Biochemist: The target is bacterial hypoxic response protein 1: MDVKEIMTPNPEYLLATSTLSDAAKKMRELDTGFLPIGDRATDKLIGTITDRDIVICGLAAGKDLNTPVENVMHKGVFYCFENDDVRKASKYMRENQIRRLVVLNDDKKLTGVLSLGDIAVNCPEERIKGETLEEISKH

The starting nanobody is: QLQLVESGGGLVQAGGSMRLSCAASGTISNYLVGWHRQAPGKQRELVAQIYQSSIYYDDSVKGRFTISRDNTKNTVYLQMNSLKVEDTAVYYCAADEGPGLPWDYWGQGTQVTVSS

Backbone model:
Amino acid sequence: MDVKEIMTPNPEYLLATSTLSDAAKKMRELDTGFLPIGDRATDKLIGTITDRDIVICGLAAGKDLNTPVENVMHKGVFYCFENDDVRKASKYMRENQIRRLVVLNDDKKLTGVLSLGDIAVNCPEERIKGETLEEISKH
Amino acid sequence: QLQLVESGGGLVQAGGSMRLSCAASGTISNYLVGWHRQAPGKQRELVAQIYQSSIYYDDSVKGRFTISRDNTKNTVYLQMNSLKVEDTAVYYCAADEGPGLPWDYWGQGTQVTVSS
């Protein structure tokens, strides 16, 4: 089973200079709590941001909604490829205690996001491994 | 800055084998690493790449070339078998810290010449 068969297709990313307000609006528009952040000049993905990051690392830390996402984001991107085996991707997520992977095609372009939710719906054996008390509680 | 140094190139007869090495100045275990080649007068093209357990090969080299990685030596290898004259090129190692284009780091290249 390939990652692209169960991932959420989504080729959109935020620019590093986008504001927290822009991020929140885009998350509402796409019905997601997770967005990659990229650089338009290079088309490189440079980080990720969640709705929790906006609340906890943004607003609770005294930053306003005009703050650029790069000041709040997690630097670096955990990723996999469309044609990777879902079991390998699931293992990688468990080993790094992460809930989402950015998905790329063979040209290194963003094509979607693989989440624990996608695995749970389409791959029950992998969901049970990923949601064991030890794996979930380690953070 | 990560530095990449290719080695192992040279002259080889068609049908022969050669192994290229790409030595990195630091830890590359979480990098995407790719071998590219550029023949005279042609554009540089991706030959193979490796990220974690994910491996890609260009159709022109599938079954003949094998990419592998030794994280304890911070080195990526390209084993080239059944070499053809059309494999003649400068081979470059590249590494990518984050996904997307362009590649972040490039080596200086090593010449591979396949004689008939």

Structural biologist: All the structures and binding outcomes here are computed, not measured.

Biochemist: Numbering each chain sequentially, what does arginine in place of the nanobody's Gly100 do?

Structural biologist: It is predicted to be harmful. This CDR3 glycine hydrogen-bonds through its backbone to the target's Lys108. The arginine design has no reliable pose, so its contacts are unknown, and glycine stays.

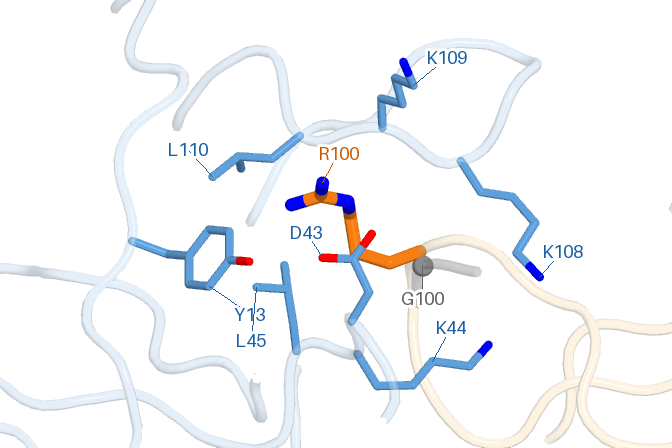
Arginine (orange) in place of Gly100 (gray), with target residues in blue, including Lys44, Leu45 and Lys108. Dashes in these pictures mark polar contacts in a single prediction; the text goes by what most predictions agree on, which may be fewer bonds.

Biochemist: How about tyrosine in place of Gly98, in the same loop?

Structural biologist: Predicted binding is stronger. The backbone hydrogen bond to the target's Lys44 remains, and the ring now rests against Lys44 and Ile46. That packing probably outweighs the contacts lost at the binder's Pro99 and Gly100. This design becomes the parent sequence.

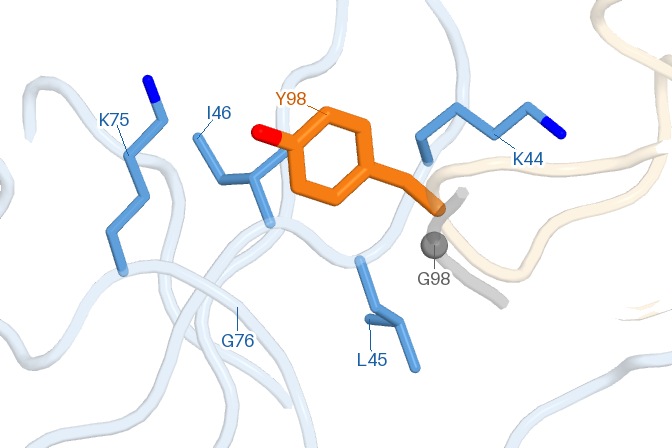
Tyrosine in place of Gly98, beside the target's Lys44, Leu45 and Ile46.

Biochemist: And glycine in place of Leu101?

Structural biologist: That is predicted to be beneficial, and it carries forward. Leucine only grazes the target, whereas glycine makes backbone hydrogen bonds to its Asp43 and Lys108. The binder's Pro99 regains contact with the target's Val77, though Gly100 loses its bond to the target's Lys108. Glycine's flexibility may let CDR3 settle more closely.

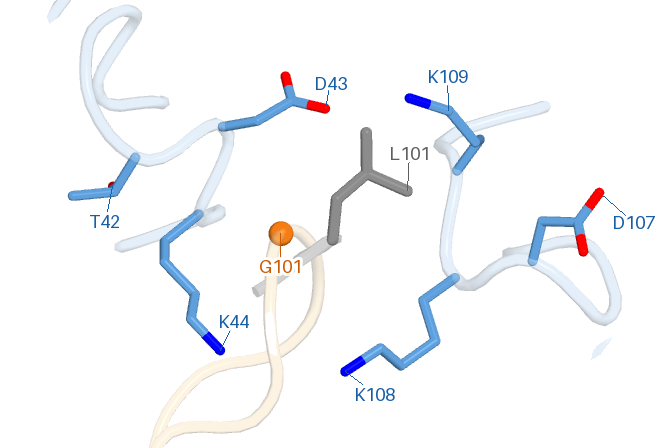
Glycine in place of Leu101, near the target's Asp43 and Lys108.

Biochemist: What happens with glycine in place of Asp104?

Structural biologist: Predicted binding is weaker, so aspartate stays. This CDR3 carboxylate forms a salt bridge with the target's Lys44, which glycine hardly reaches. New packing between the binder's Pro99 and the target's Leu45 apparently cannot replace the charge pair.

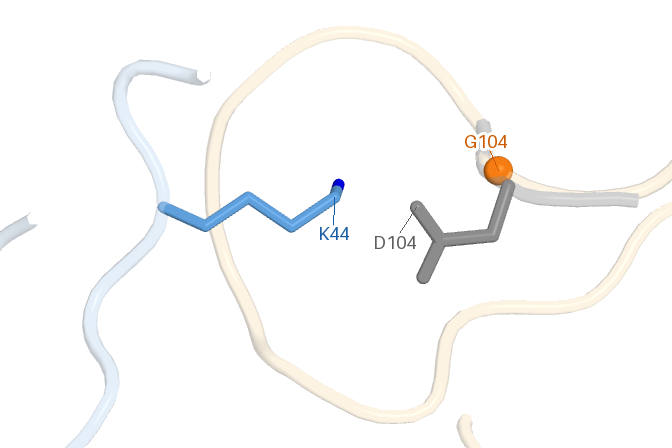
Glycine in place of Asp104, with the target's Lys44.

Biochemist: What about tyrosine in place of Gly101?

Structural biologist: It is predicted to be very harmful. Glycine bonds to the target's Asp43 and Lys108, but the tyrosine design cannot be placed with confidence. The ring may not suit the turn the loop makes here.

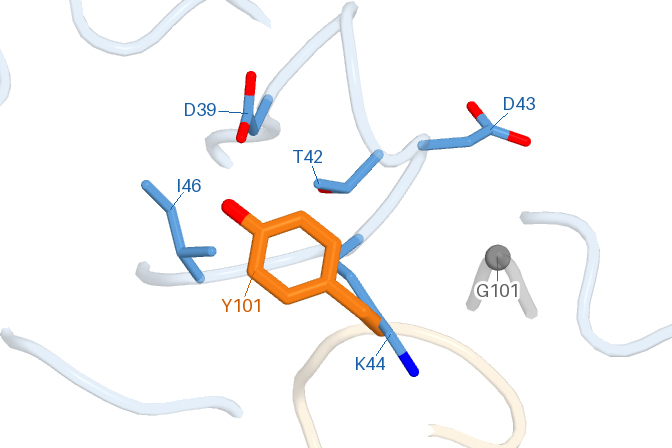
Tyrosine in place of Gly101, overlaid on the parent's pose near the target's Thr42, Asp43 and Lys44.

Biochemist: How does glutamine in place of Pro102 fare?

Structural biologist: The mutation is predicted to be neutral. Both residues hydrogen-bond to the target's Lys44 through the CDR3 backbone, which may explain why the side chain matters little. The parent sequence keeps proline.

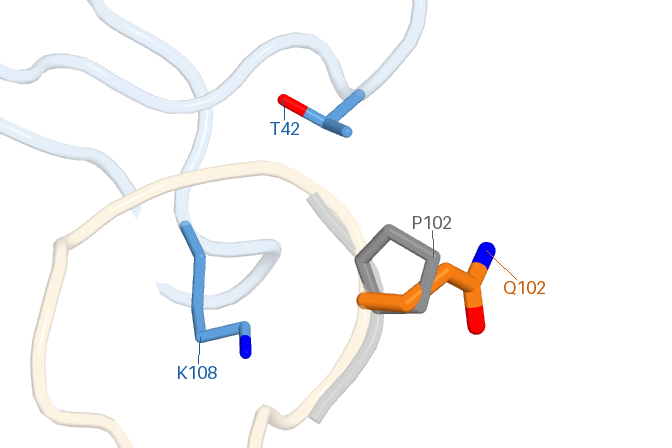
Glutamine in place of Pro102, near the target's Thr42 and Lys108.

Biochemist: And glycine in place of Asp96?

Structural biologist: Predicted binding is much weaker. This CDR3 aspartate forms salt bridges with both Lys44 and Lys108 of the target, and without it no dependable pose emerges. Its negative charge probably anchors the loop between the lysines.

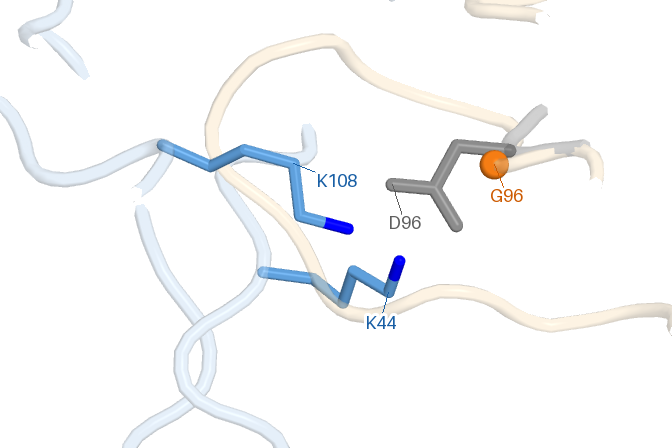
Glycine in place of Asp96, overlaid on the parent's pose with the target's Lys44 and Lys108.

Biochemist: In CDR1, what does threonine in place of Leu32 do?

Structural biologist: It is predicted to be strongly deleterious. Leucine lies against the target's Phe81 and Lys108. The shorter, polar threonine trades those contacts for a hydrogen bond to the target's Tyr79, apparently a poor substitute for hydrophobic packing.

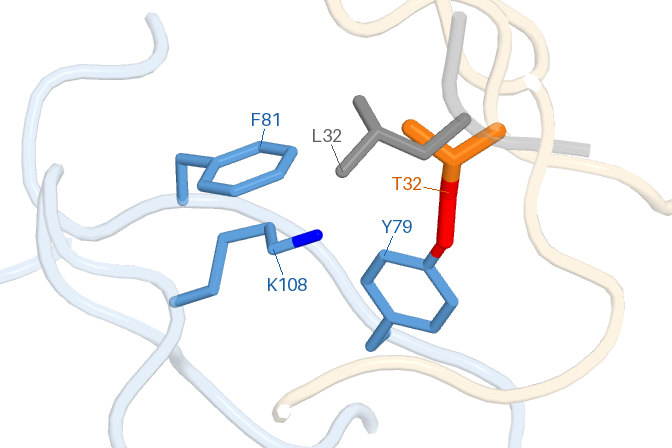
Threonine in place of Leu32, facing the target's Tyr79, Phe81 and Lys108.

Biochemist: Back in CDR3, what about leucine in place of Gly100?

Structural biologist: That is predicted to be harmful. Leucine keeps the backbone bond that glycine now makes to the target's Lys44, and adds packing against Leu45, Lys109 and Leu110. However, the binder's Tyr98 and Gly101 lose backbone bonds to the target's Lys44 and Asp43, respectively. Taken with arginine, this suggests that a bulky side chain here disturbs the loop.

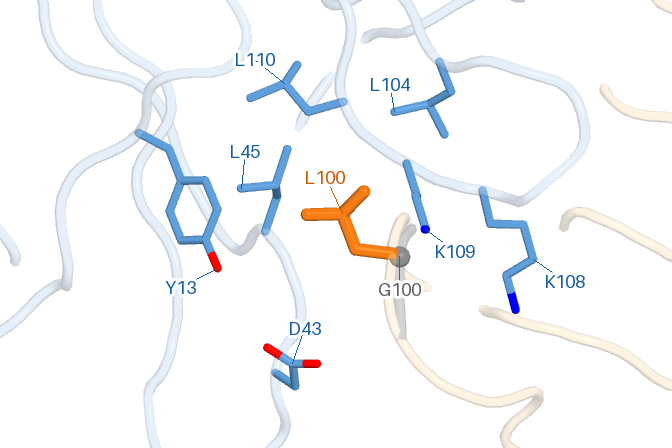
Leucine in place of Gly100, near the target's Leu45, Lys109 and Leu110.

Biochemist: What does valine in place of Leu32 give?

Structural biologist: Much weaker predicted binding, with no trustworthy pose to inspect. Like threonine, valine is shorter than leucine and branches near the backbone, so it may fit poorly against the target's Phe81. Hydrophobicity alone seems insufficient.

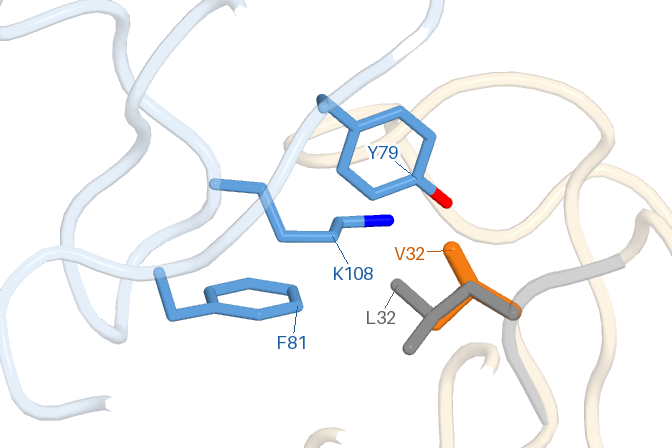
Valine in place of Leu32, overlaid on the parent's pose beside the target's Tyr79, Phe81 and Lys108.

Biochemist: And valine in place of Tyr98?

Structural biologist: It is predicted to be helpful, and joins the parent sequence. Valine keeps the backbone bond and packing with the target's Lys44 but loses Ile46 in this model, while the binder's Asp96 gains packing against the target's Lys108. These contacts don't clearly explain the gain, though a compact, branched residue might steady the loop.

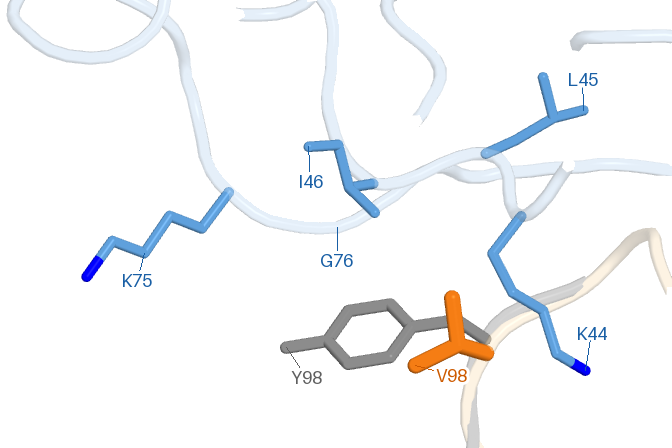
Valine in place of Tyr98, beside the target's Lys44, Leu45 and Ile46.

Biochemist: In CDR2, how does methionine in place of Tyr51 do?

Structural biologist: Predicted binding is far weaker. Tyrosine sits against Tyr79 and Phe81 on a target strand and hydrogen-bonds to Tyr92 on a target helix. Methionine retains only the Tyr79 contact, so this aromatic patch seems to prefer tyrosine's ring, perhaps with its hydroxyl.

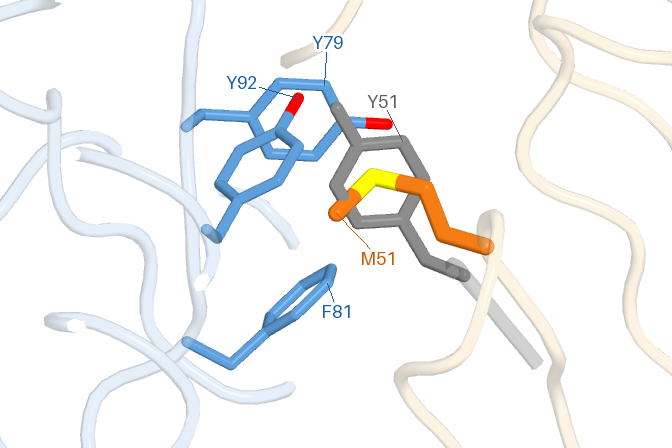
Methionine in place of Tyr51, among the target's Tyr79, Phe81 and Tyr92.

Biochemist: What about serine in place of Gly101?

Structural biologist: It is predicted to be highly deleterious. No convincing pose shows what becomes of glycine's bonds to the target's Asp43 and Lys108. Serine is small, so bulk is unlikely to be the whole problem.

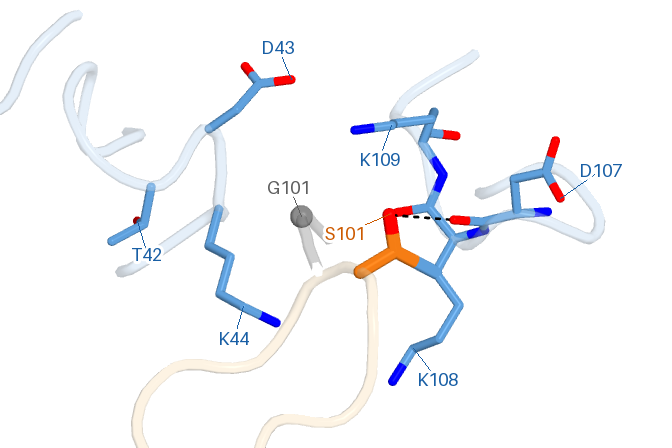
Serine in place of Gly101, near the target's Asp43, Lys44 and Lys108.

Biochemist: And asparagine in place of Gly101?

Structural biologist: Predicted binding is again much weaker, and the pose is uncertain. Leucine, tyrosine, serine and asparagine all trail glycine, suggesting that bonding to the target here takes a backbone shape or close approach that side chains hinder.

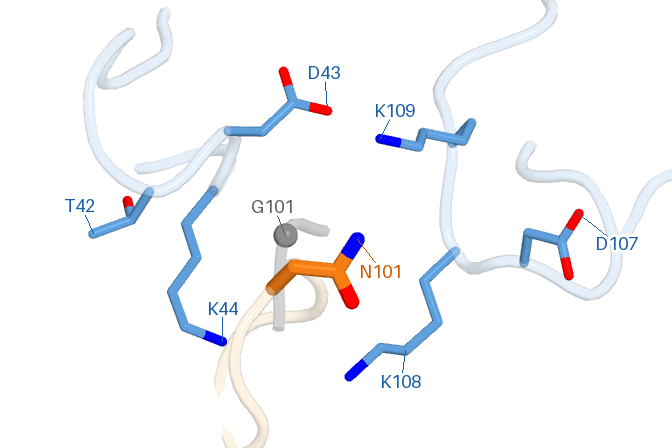
Asparagine in place of Gly101, with the target's Asp43, Asp107 and Lys108.

Biochemist: What happens with methionine in place of Ser54, in CDR2?

Structural biologist: That is predicted to be very harmful. Serine hydrogen-bonds to the target's Asp84. Methionine gives up that bond to lie against the target's Cys80, Asp84, Ala89 and Tyr92, while the binder's Tyr51 and Asp96 lose packing with the target's Phe81 and Lys108, respectively. The missing bond or a shifted fit may be responsible.

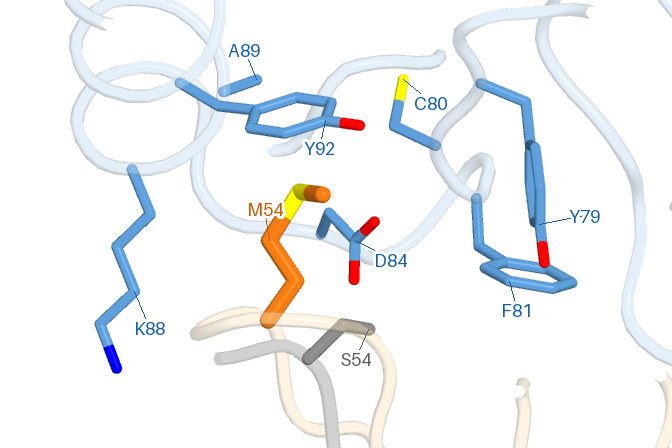
Methionine in place of Ser54, near the target's Cys80, Asp84, Ala89 and Tyr92.

Biochemist: And phenylalanine in place of Ser53?

Structural biologist: It is predicted to be beneficial, and is kept. Serine merely brushes the target's Lys88, whereas the ring nestles against Cys80, Asp84 and the helical Lys88, Ala89 and Tyr92. The binder's Leu32, Tyr51 and Tyr56 lose some packing, but filling this site while preserving the Ser54 hydrogen bond probably more than compensates.

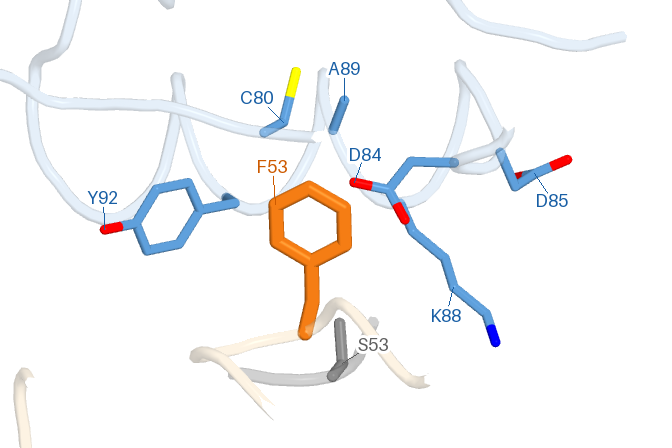
Phenylalanine in place of Ser53, among the target's Cys80, Asp84, Lys88, Ala89 and Tyr92.

Biochemist: Which design is best overall?

Structural biologist: The one combining Phe53, Val98 and Gly101, whose predicted binding is much stronger than the starting nanobody's: QLQLVESGGGLVQAGGSMRLSCAASGTISNYLVGWHRQAPGKQRELVAQIYQFSIYYDDSVKGRFTISRDNTKNTVYLQMNSLKVEDTAVYYCAADEVPGGPWDYWGQGTQVTVSS

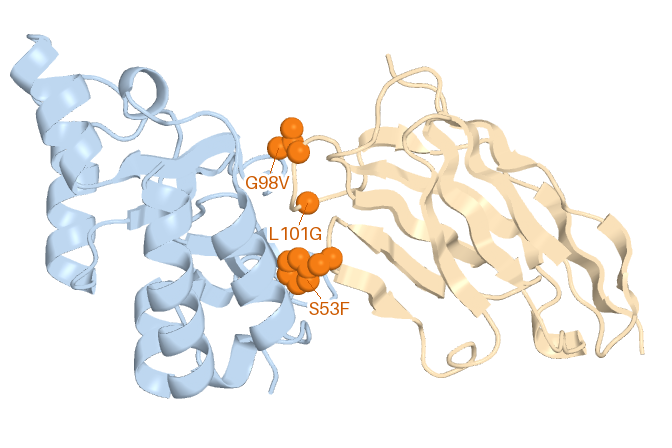
The final complex, with the target pale blue, the binder pale orange and side chains that differ from the start as orange spheres.

Biochemist: So what does this target want from a binder?

Structural biologist: The predictions favor an acidic, closely fitting CDR3. Its Asp96 pairs with the target's Lys44 and Lys108, and its Asp104 also engages Lys44. Binder residues 98 to 102 make backbone hydrogen bonds to the target's Lys44, Leu45 and Lys108. Among the residues tried, valine does best at 98 and glycine at 100 and 101, while 102 accepts proline or glutamine.

In the other loops, the predictions favor well-fitted hydrophobic and aromatic side chains: the binder's Leu32 against the target's Phe81, Tyr51 against the target's Tyr79, and Phe53 against the target's helix, with the small, polar Ser54 bonding to the target's Asp84. They argue against removing either aspartate, shortening Leu32, losing the ring at 51 or adding side chains at 100 and 101. Extra packing that costs existing hydrogen bonds, as with Met54 or Leu100, is predicted to be a poor trade.